The starting design is a nanobody modelled against a thioredoxin-like fold domain-containing protein from Aeribacillus.

Target: MDLIQTMTKDLPWLNVPKNGHDFPSSNRLLFYFWSISCPYCSELTDQLLEETVNLETFHVIAVHVPYTAEEKSLELVKTRVEEKKITIPVVLDQNYEIAQSFGIQGIPAFCLVNQQMKKELLTMGEEGFHKMMKKIKQLK

Starting nanobody: QVQLVESGGGLVQAGGSLRLSCAASGFHSAHFNMYWYRQAPGKEREWVAAIMFFGGRTEYADSVKGRFTISRDNAKNTVYLQMNSLKPEDTAVYYCYVPIDRDYWGQGTQVTVSA

Computed backbone of the complex, before any changes:
């Protein structure tokens, strides 16, 4: 948990609780790396939200990785998040440090992190999405 | 199906230039890190250059810095390697590479630099 706060220090967030953006250390975290200009991400975001809406032992965090300098704009990302009705927490990785720390090779990408903050599975692309959804269902 | 097809190799004299192309299909290459590797006869495949899916960032092996430039044209779904001031040591098969759900390699294109 402290690692998440350190990693995201001074970065903008969307859709976080008014009393903070702490995530319980007893749950796994699913990091979803995406951008507003990624065509596959538009469709997969909807599927991800459907597949994860009722998971009690996971928290899903969307990490927006700007493709262009214009996509660093909080206002632009906020508008698109609202248009797509994305309700999960979104952190804006404006300096690419989260993506680099996770070793992300492209988007969409999905990284499952256990309660000890260790990466359990990192997948990318459409096939990576399906592999991750299978993994999550096995861990229920 | 993810496919990578390299072209633009050939025979060139030392000091010359070539531009390699990697035509991608089955995915949007703009949103993935794309890499060039090369393999000389009897040697291990070695990394040459990378273009990142973010920030316009490029990276190069020390042996090619200042001589090679990686770029992309997203409208054509194509990645390029501009090779200038070529040396005989640059002689190799050049491969395009993308890591997605697995490693995808192109067929390679031969570059031969004569003394």
């Amino acid at each position: 948990m402290d690692l998440i706060q350190t990693m995201t220090k001074d970065l903008p967030w969307l859709n976080v609780p008014k009393n903070g953006h702490d995530f319980p250390s007893s749950n796994r975290l699913l990091f979803y790396f995406w951008s507003i200009s990624c065509p596959y991400c538009s469709e997969l975001t909807d599927q991800l939200l459907e597949e994860t809406v009722n998971l009690e032992t996971f928290h899903v965090i969307a990490v927006h990785v700007p493709y262009t300098a214009e996509e660093k704009s909080l206002e632009l990302v906020k508008t698109r998040v609202e248009e797509k009705k994305i309700t999960i927490p979104v952190v804006l990785d404006q300096n690419y440090e989260i993506a680099q720390s996770f070793g992300i090779q492209g988007i969409p990408a999905f990284c499952l992190v256990n309660q000890q903050m260790k990466k359990e599975l990192l997948t990318m692309g459409e096939e990576g999405f399906h592999k991750m959804m299978k993994k999550i269902k096995q861990l229920k | 199906q993810v496919q990578l097809v390299e072209s633009g190799g050939g025979l060139v004299q030392a000091g010359g230039s070539l531009r390699l192309s990697c035509a991608a299909s089955g995915f949007h290459s703009a949103h993935f890190n794309m890499y060039w590797y090369r393999q000389a006869p009897g040697k291990e495949r070695e990394w040459v250059a990378a273009i990142m899916f973010f920030g316009g960032r490029t990276e190069y092996a020390d042996s090619v810095k200042g001589r090679f430039t990686i770029s992309r044209d997203n409208a054509k779904n194509t990645v390029y390697l501009q090779m200038n001031s070529l040396k005989p040591e640059d002689t190799a098969v050049y491969y395009c590479y993308v890591p997605i759900d697995r490693d995808y390699w192109g067929q390679g294109t031969q570059v031969t630099v004569s003394a």

Residues are numbered sequentially along each chain, with no antibody numbering scheme. All structures and binding outcomes here come from computation, and none has been measured.

CDR1 lies along the target's Gln105–Ile107 loop, with backbone hydrogen bonds from binder His31 to target Ile107 and from binder Asn33 to target Gln105. The binder's Tyr35 and Pro99 also meet that glutamine. In CDR2, Phe53 rests against the same loop and target Val65, while Phe54 reaches target Tyr96 and Gln100. Each mutant is compared with the template, the best design so far.

## Mutant 1

Y35F/F54R/P99K is predicted to diminish binding. Phe35 lacks the hydroxyl that bonded to target Gln105, and Lys99 in CDR3 only brushes that residue where proline packed against it. Binder Asn33 loses a hydrogen bond to it too. Arg54 keeps the phenylalanine's neighbours, so the loosened hold on target Gln105 is the likelier cause.

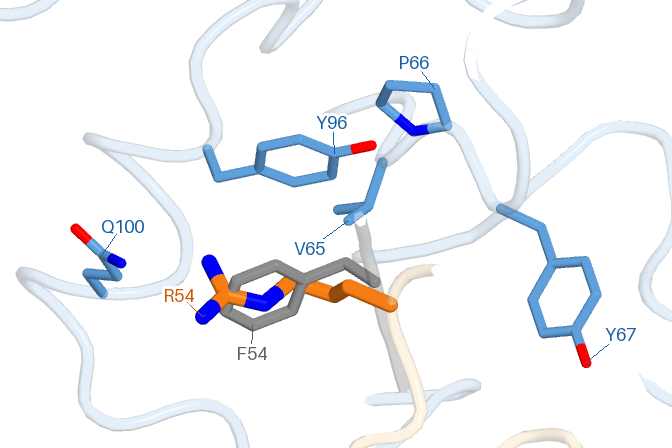
F54R beside target Tyr96 and Gln100, with the old side chain gray, the new one orange and target residues blue. Dashes in these pictures mark polar contacts in a single prediction; the text follows the consensus of the predictions, so the two can differ.

## Mutant 2

With S29I/F54Y, predicted binding is stronger. Position 29 in CDR1 has no lasting target contact before or after. Tyr54 stays against target Tyr96 and trades Gln100 for Val65, a reasonable setting for an aromatic ring. Binder His31 gains a hydrogen bond to target Tyr67 as framework Asn74 loses one. The contacts point toward position 54, though neither swap is tested alone. This mutant becomes the template.

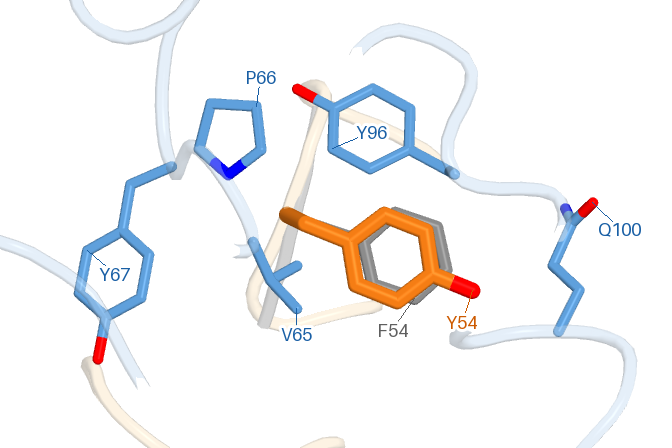
F54Y with target Val65, Tyr67, Tyr96 and Gln100.

## Mutant 3

The predicted effect of F32S/R57V is negative. Phe32 in CDR1 covered target Gly106 and Met124, which the small serine hardly reaches. In CDR2, Val57 gives up the arginine's contact with target Tyr96. Both swaps shorten a contacting side chain, and the lost packing plausibly explains the decline.

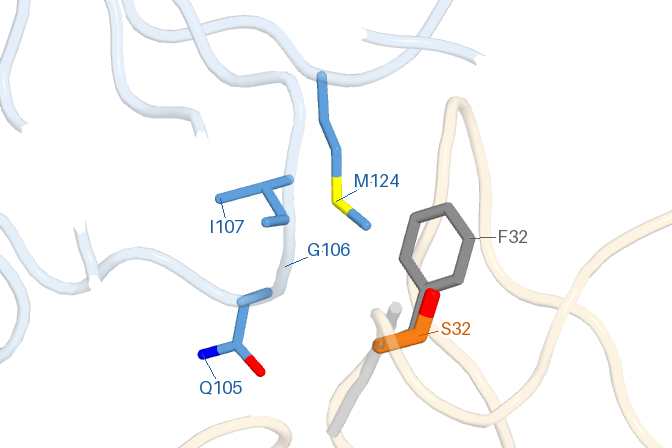
F32S near target Gly106 and Met124.

## Mutant 4

Predicted affinity is far lower for N33E/Y54R/R57G. The model cannot place this mutant reliably, so its contacts are unknown. In the template, Asn33 hydrogen-bonds to target Gln105, Tyr54 lies against target Val65 and Tyr96, and Arg57 also meets that tyrosine. Disturbing both patches at once may be too much, but no single swap can be blamed.

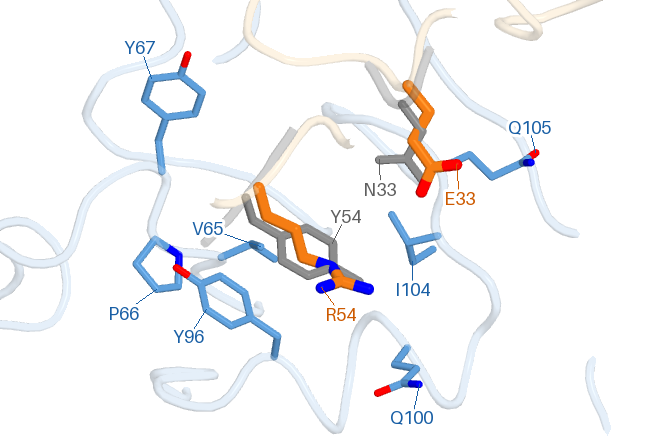
Y54R and N33E with target Val65, Tyr96 and Gln105.

## Mutant 5

H31F/F32W/M52R is predicted to boost binding. Phe31 gives up the histidine's hydrogen bond to target Tyr67, but keeps the backbone bond to Ile107 and spreads onto target Ser37 and Pro39. Trp32 extends the old Gly106 and Met124 contacts to target Gln105, Ile107 and Gly125. Glycines leave the backbone exposed, which suits a broad, flat ring. Position 52 in CDR2 stays out of steady contact, so wider CDR1 packing is the likely source of the gain. All three swaps enter the template.

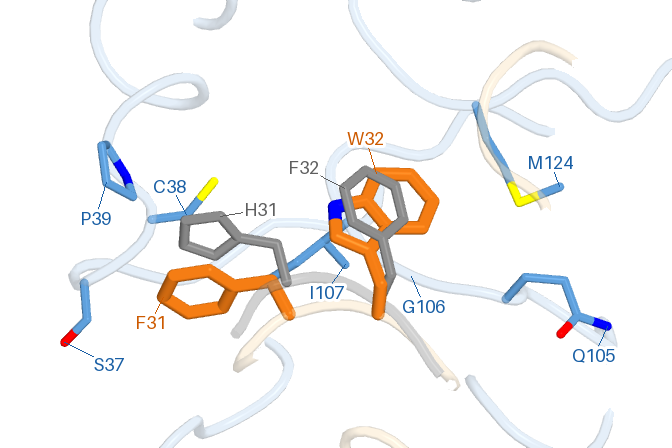
H31F and F32W with target Cys38, Pro39, Gly106, Ile107 and Met124.

## Mutant 6

F31V/W32E leaves predicted binding essentially unchanged. Val31 keeps the backbone bond and exchanges the target's Ser37–Pro39 stretch for Tyr40, while Glu32 only grazes the loop that tryptophan covered. Binder His28 gains packing and a backbone hydrogen bond at target Tyr40, which may offset that loss. The template stays as it is.

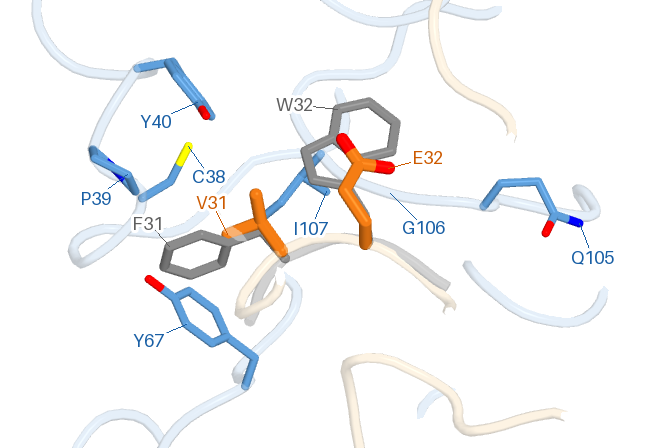
F31V and W32E with target Tyr40, Tyr67 and Gln105–Ile107.

## Mutant 7

F53I/G55R is computed to be unfavorable. Phe53 spanned target Val65 and Ile104–Ile107, whereas isoleucine makes only glancing contact with Val65 and Gly106. Arg55 in CDR2 adds packing on target Tyr96, apparently too little to compensate. Hydrophobicity alone may not suffice at 53 without the reach of a ring.

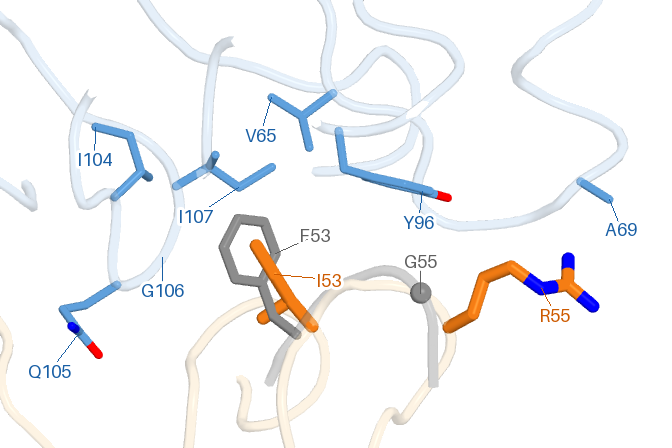
F53I and G55R with target Val65, Tyr96 and Ile104–Ile107.

## Mutant 8

For F31Y/D101K, predicted binding is much weaker. Tyr31 retains most of the phenylalanine's packing and hydrogen-bonds to the backbone of target Ser37. In CDR3, Lys101 turns a like-charge approach to target Glu127 into a salt bridge. Both changes look helpful, and the contacts do not explain the drop.

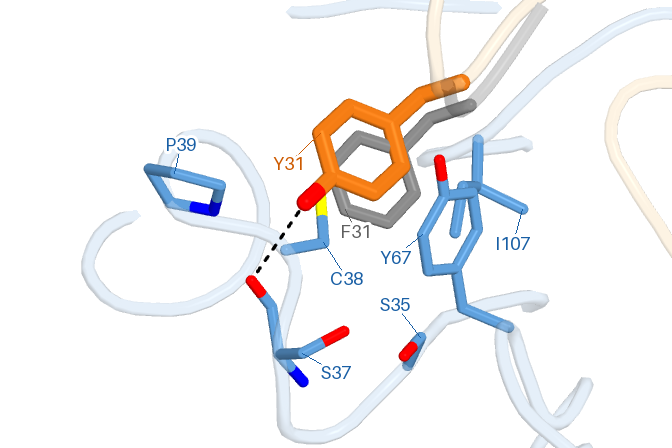
F31Y beside target Ser37, Cys38, Pro39 and Tyr67.

## Mutant 9

A30W/F31P lowers predicted affinity. Trp30 reaches beyond the alanine's partner, target Tyr67, to Ser35, Pro39 and Ile107. Pro31 keeps the backbone bond but leaves target Cys38 and Tyr67 for Tyr40. Binder Trp32 slips off target Gln105 and Gly125, and Asn33 loses a hydrogen bond to Gln105. Bulk next to a rigid proline may pull CDR1 out of position.

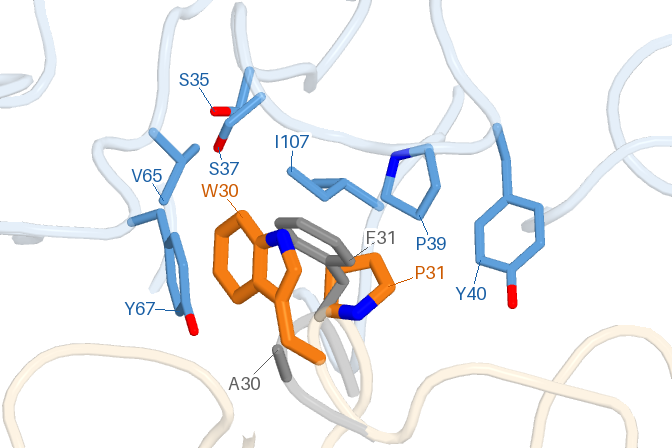
F31P and A30W with target Pro39, Tyr40, Tyr67 and Ile107.

## Mutant 10

W32Y/R57S has a negative predicted effect. Tyr32 keeps target Gly106 and hydrogen-bonds to the Ile107 backbone, but loses the tryptophan's packing on Gln105, Met124 and Gly125. Ser57 drops the arginine's faint contacts with target Asn95 and Gln100. The new bond may be a poor exchange for the lost coverage, although position 57 could also contribute.

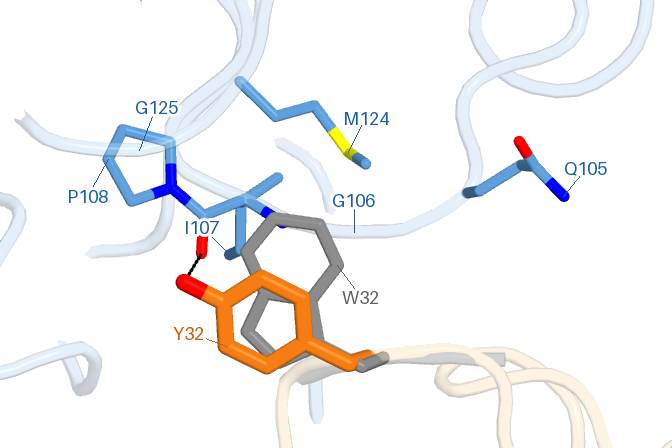
W32Y with target Gln105–Pro108, Met124 and Gly125.

## Mutant 11

P99Q/I100Q is computed to be about neutral. Gln99 lies against target Gln105 as proline did, and position 100 remains at the fringe of target Met124. Binder Asp101 moves from target Glu127 to a salt bridge with Lys131 and a hydrogen bond to the Met124 backbone, with no net benefit. This part of CDR3 seems to tolerate polar side chains, and the template is kept.

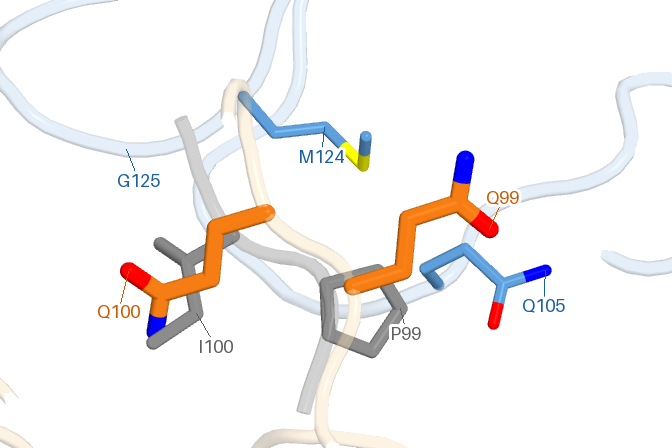
P99Q and I100Q near target Gln105, Met124 and Gly125.

## Mutant 12

Predicted affinity is higher with F31L/G55D. Leu31 keeps target Cys38, Tyr67 and Ile107, including the backbone bond, and trades Ser37 and Pro39 for Tyr40. Position 55 only skims target Tyr96 either way. Binder His28 now packs against target Tyr40, Tyr54 hydrogen-bonds to target Gln100, and Asp101 no longer brings its charge close to target Glu127. Leucine may fit this largely nonpolar site better than a ring, though the credit cannot be divided. Both swaps are carried into the template.

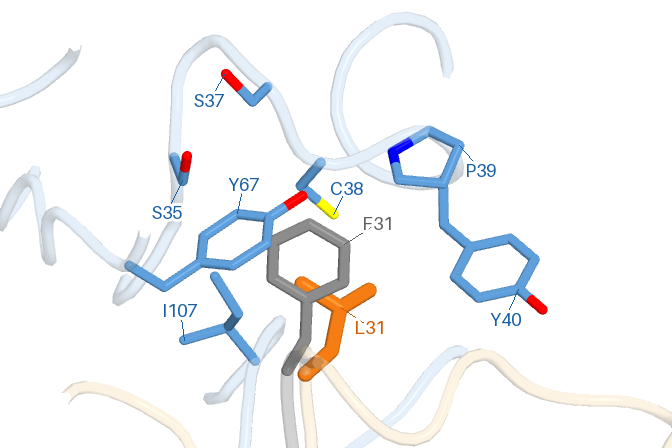
F31L among target Cys38, Tyr40, Tyr67 and Ile107.

## Mutant 13

G26S/L31Y weakens predicted binding. Ser26 in CDR1 loses the glycine's slight touch on target Tyr40. Tyr31 also leaves that residue, reaching Pro39 and hydrogen-bonding to target Ser37. Binder His28 comes off target Pro39, and Tyr54 loses its bond to target Gln100. Accommodating the hydroxyl may cost more than its bonds return.

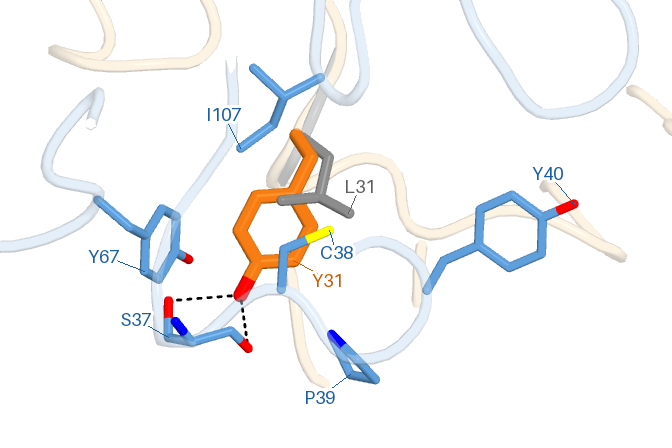
L31Y with target Ser37–Tyr40, Tyr67 and Ile107.

## Mutant 14

L31Y/F53W/P99S is predicted to diminish binding sharply. Tyr31 again bonds to target Ser37 and leaves Tyr40. Trp53, despite its size, loses the phenylalanine's contacts with target Tyr67 and Gln105, and Ser99 retreats from Gln105 as well. Binder Tyr54 comes away from target Val65, suggesting that the larger ring unsettles CDR2.

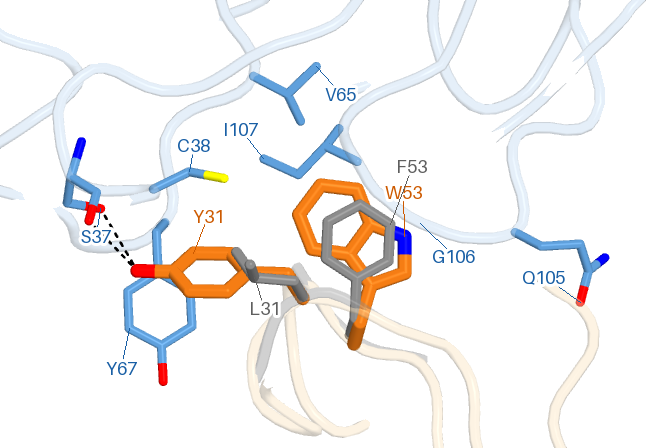
L31Y and F53W with target Ser37, Val65, Tyr67 and Gln105–Ile107.

## Mutant 15

F27L/W32E is computed to be strongly unfavorable. Leu27 in CDR1 loses a marginal contact with target Tyr40. Glu32 surrenders the tryptophan's packing from target Gln105 to Gly125, and binder Asp101 again sits close to the like-charged target Glu127. W32E was tolerated alongside F31V, where binder His28 gained contacts. No such gain appears here, and Phe27 may also help shape the loop.

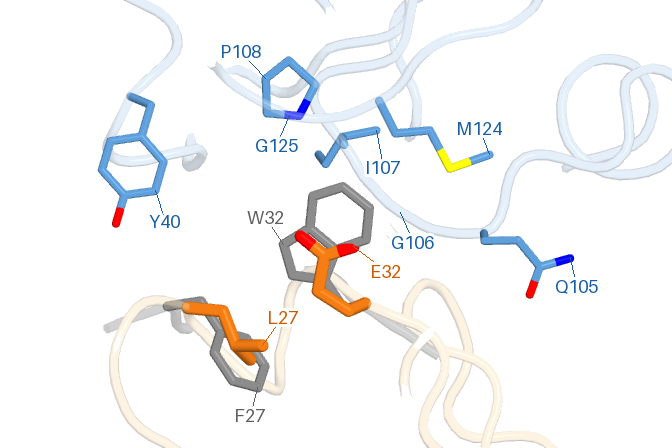
W32E and F27L with target Tyr40, Gln105–Ile107 and Met124.

## Mutant 16

Predicted binding is far weaker for A30M/D101Y. Met30 keeps the alanine's contact with target Tyr67 and adds a backbone hydrogen bond to it. Tyr101 extends from target Glu127 to Gly128 and Lys131. These added contacts do not account for the result, although both mutants that replace Asp101 fare poorly.

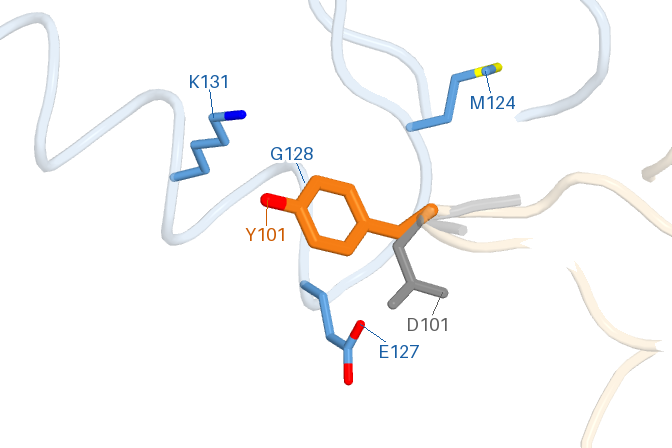
D101Y beside target Met124, Glu127, Gly128 and Lys131.

## What the predictions favor

The best design is mutant 12, which differs from the start by S29I/H31L/F32W/M52R/F54Y/G55D. Its predicted binding is far stronger than the starting design's, and its interface is modelled with confidence.

Final nanobody: QVQLVESGGGLVQAGGSLRLSCAASGFHIALWNMYWYRQAPGKEREWVAAIRFYDGRTEYADSVKGRFTISRDNAKNTVYLQMNSLKPEDTAVYYCYVPIDRDYWGQGTQVTVSA

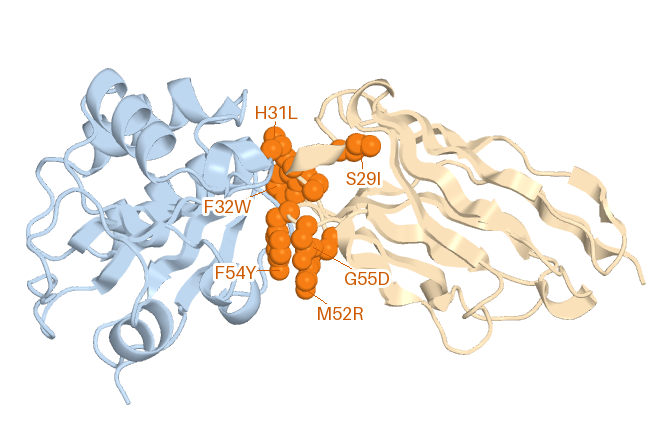
The final complex, with the target pale blue, the binder pale orange and side chains that differ from the start as orange spheres.

The predictions favor a binder that holds the target's Gln105–Ile107 loop through backbone bonds from positions 31 and 33, with Asn33 and Tyr35 as polar partners for Gln105 and Pro99 or glutamine packed beside it. Position 31 does best with a medium-sized nonpolar side chain, leucine, among target Cys38, Tyr40, Tyr67 and Ile107. Position 32 favors tryptophan across target Gly106 and Met124, though its loss is tolerated in one setting. In CDR2, Phe53 bridges target Val65 and the loop, and Tyr54 offers a ring to target Tyr96 and a hydrogen bond to Gln100.

The predictions argue against tyrosine at 31, bulk at 30, a smaller or larger side chain at 53, and replacing Arg57 or Asp101, although each was tried only alongside other swaps. Extra hydrogen bonds and salt bridges do not reliably improve predicted binding, and they are best not pursued at the expense of close packing around the central loop.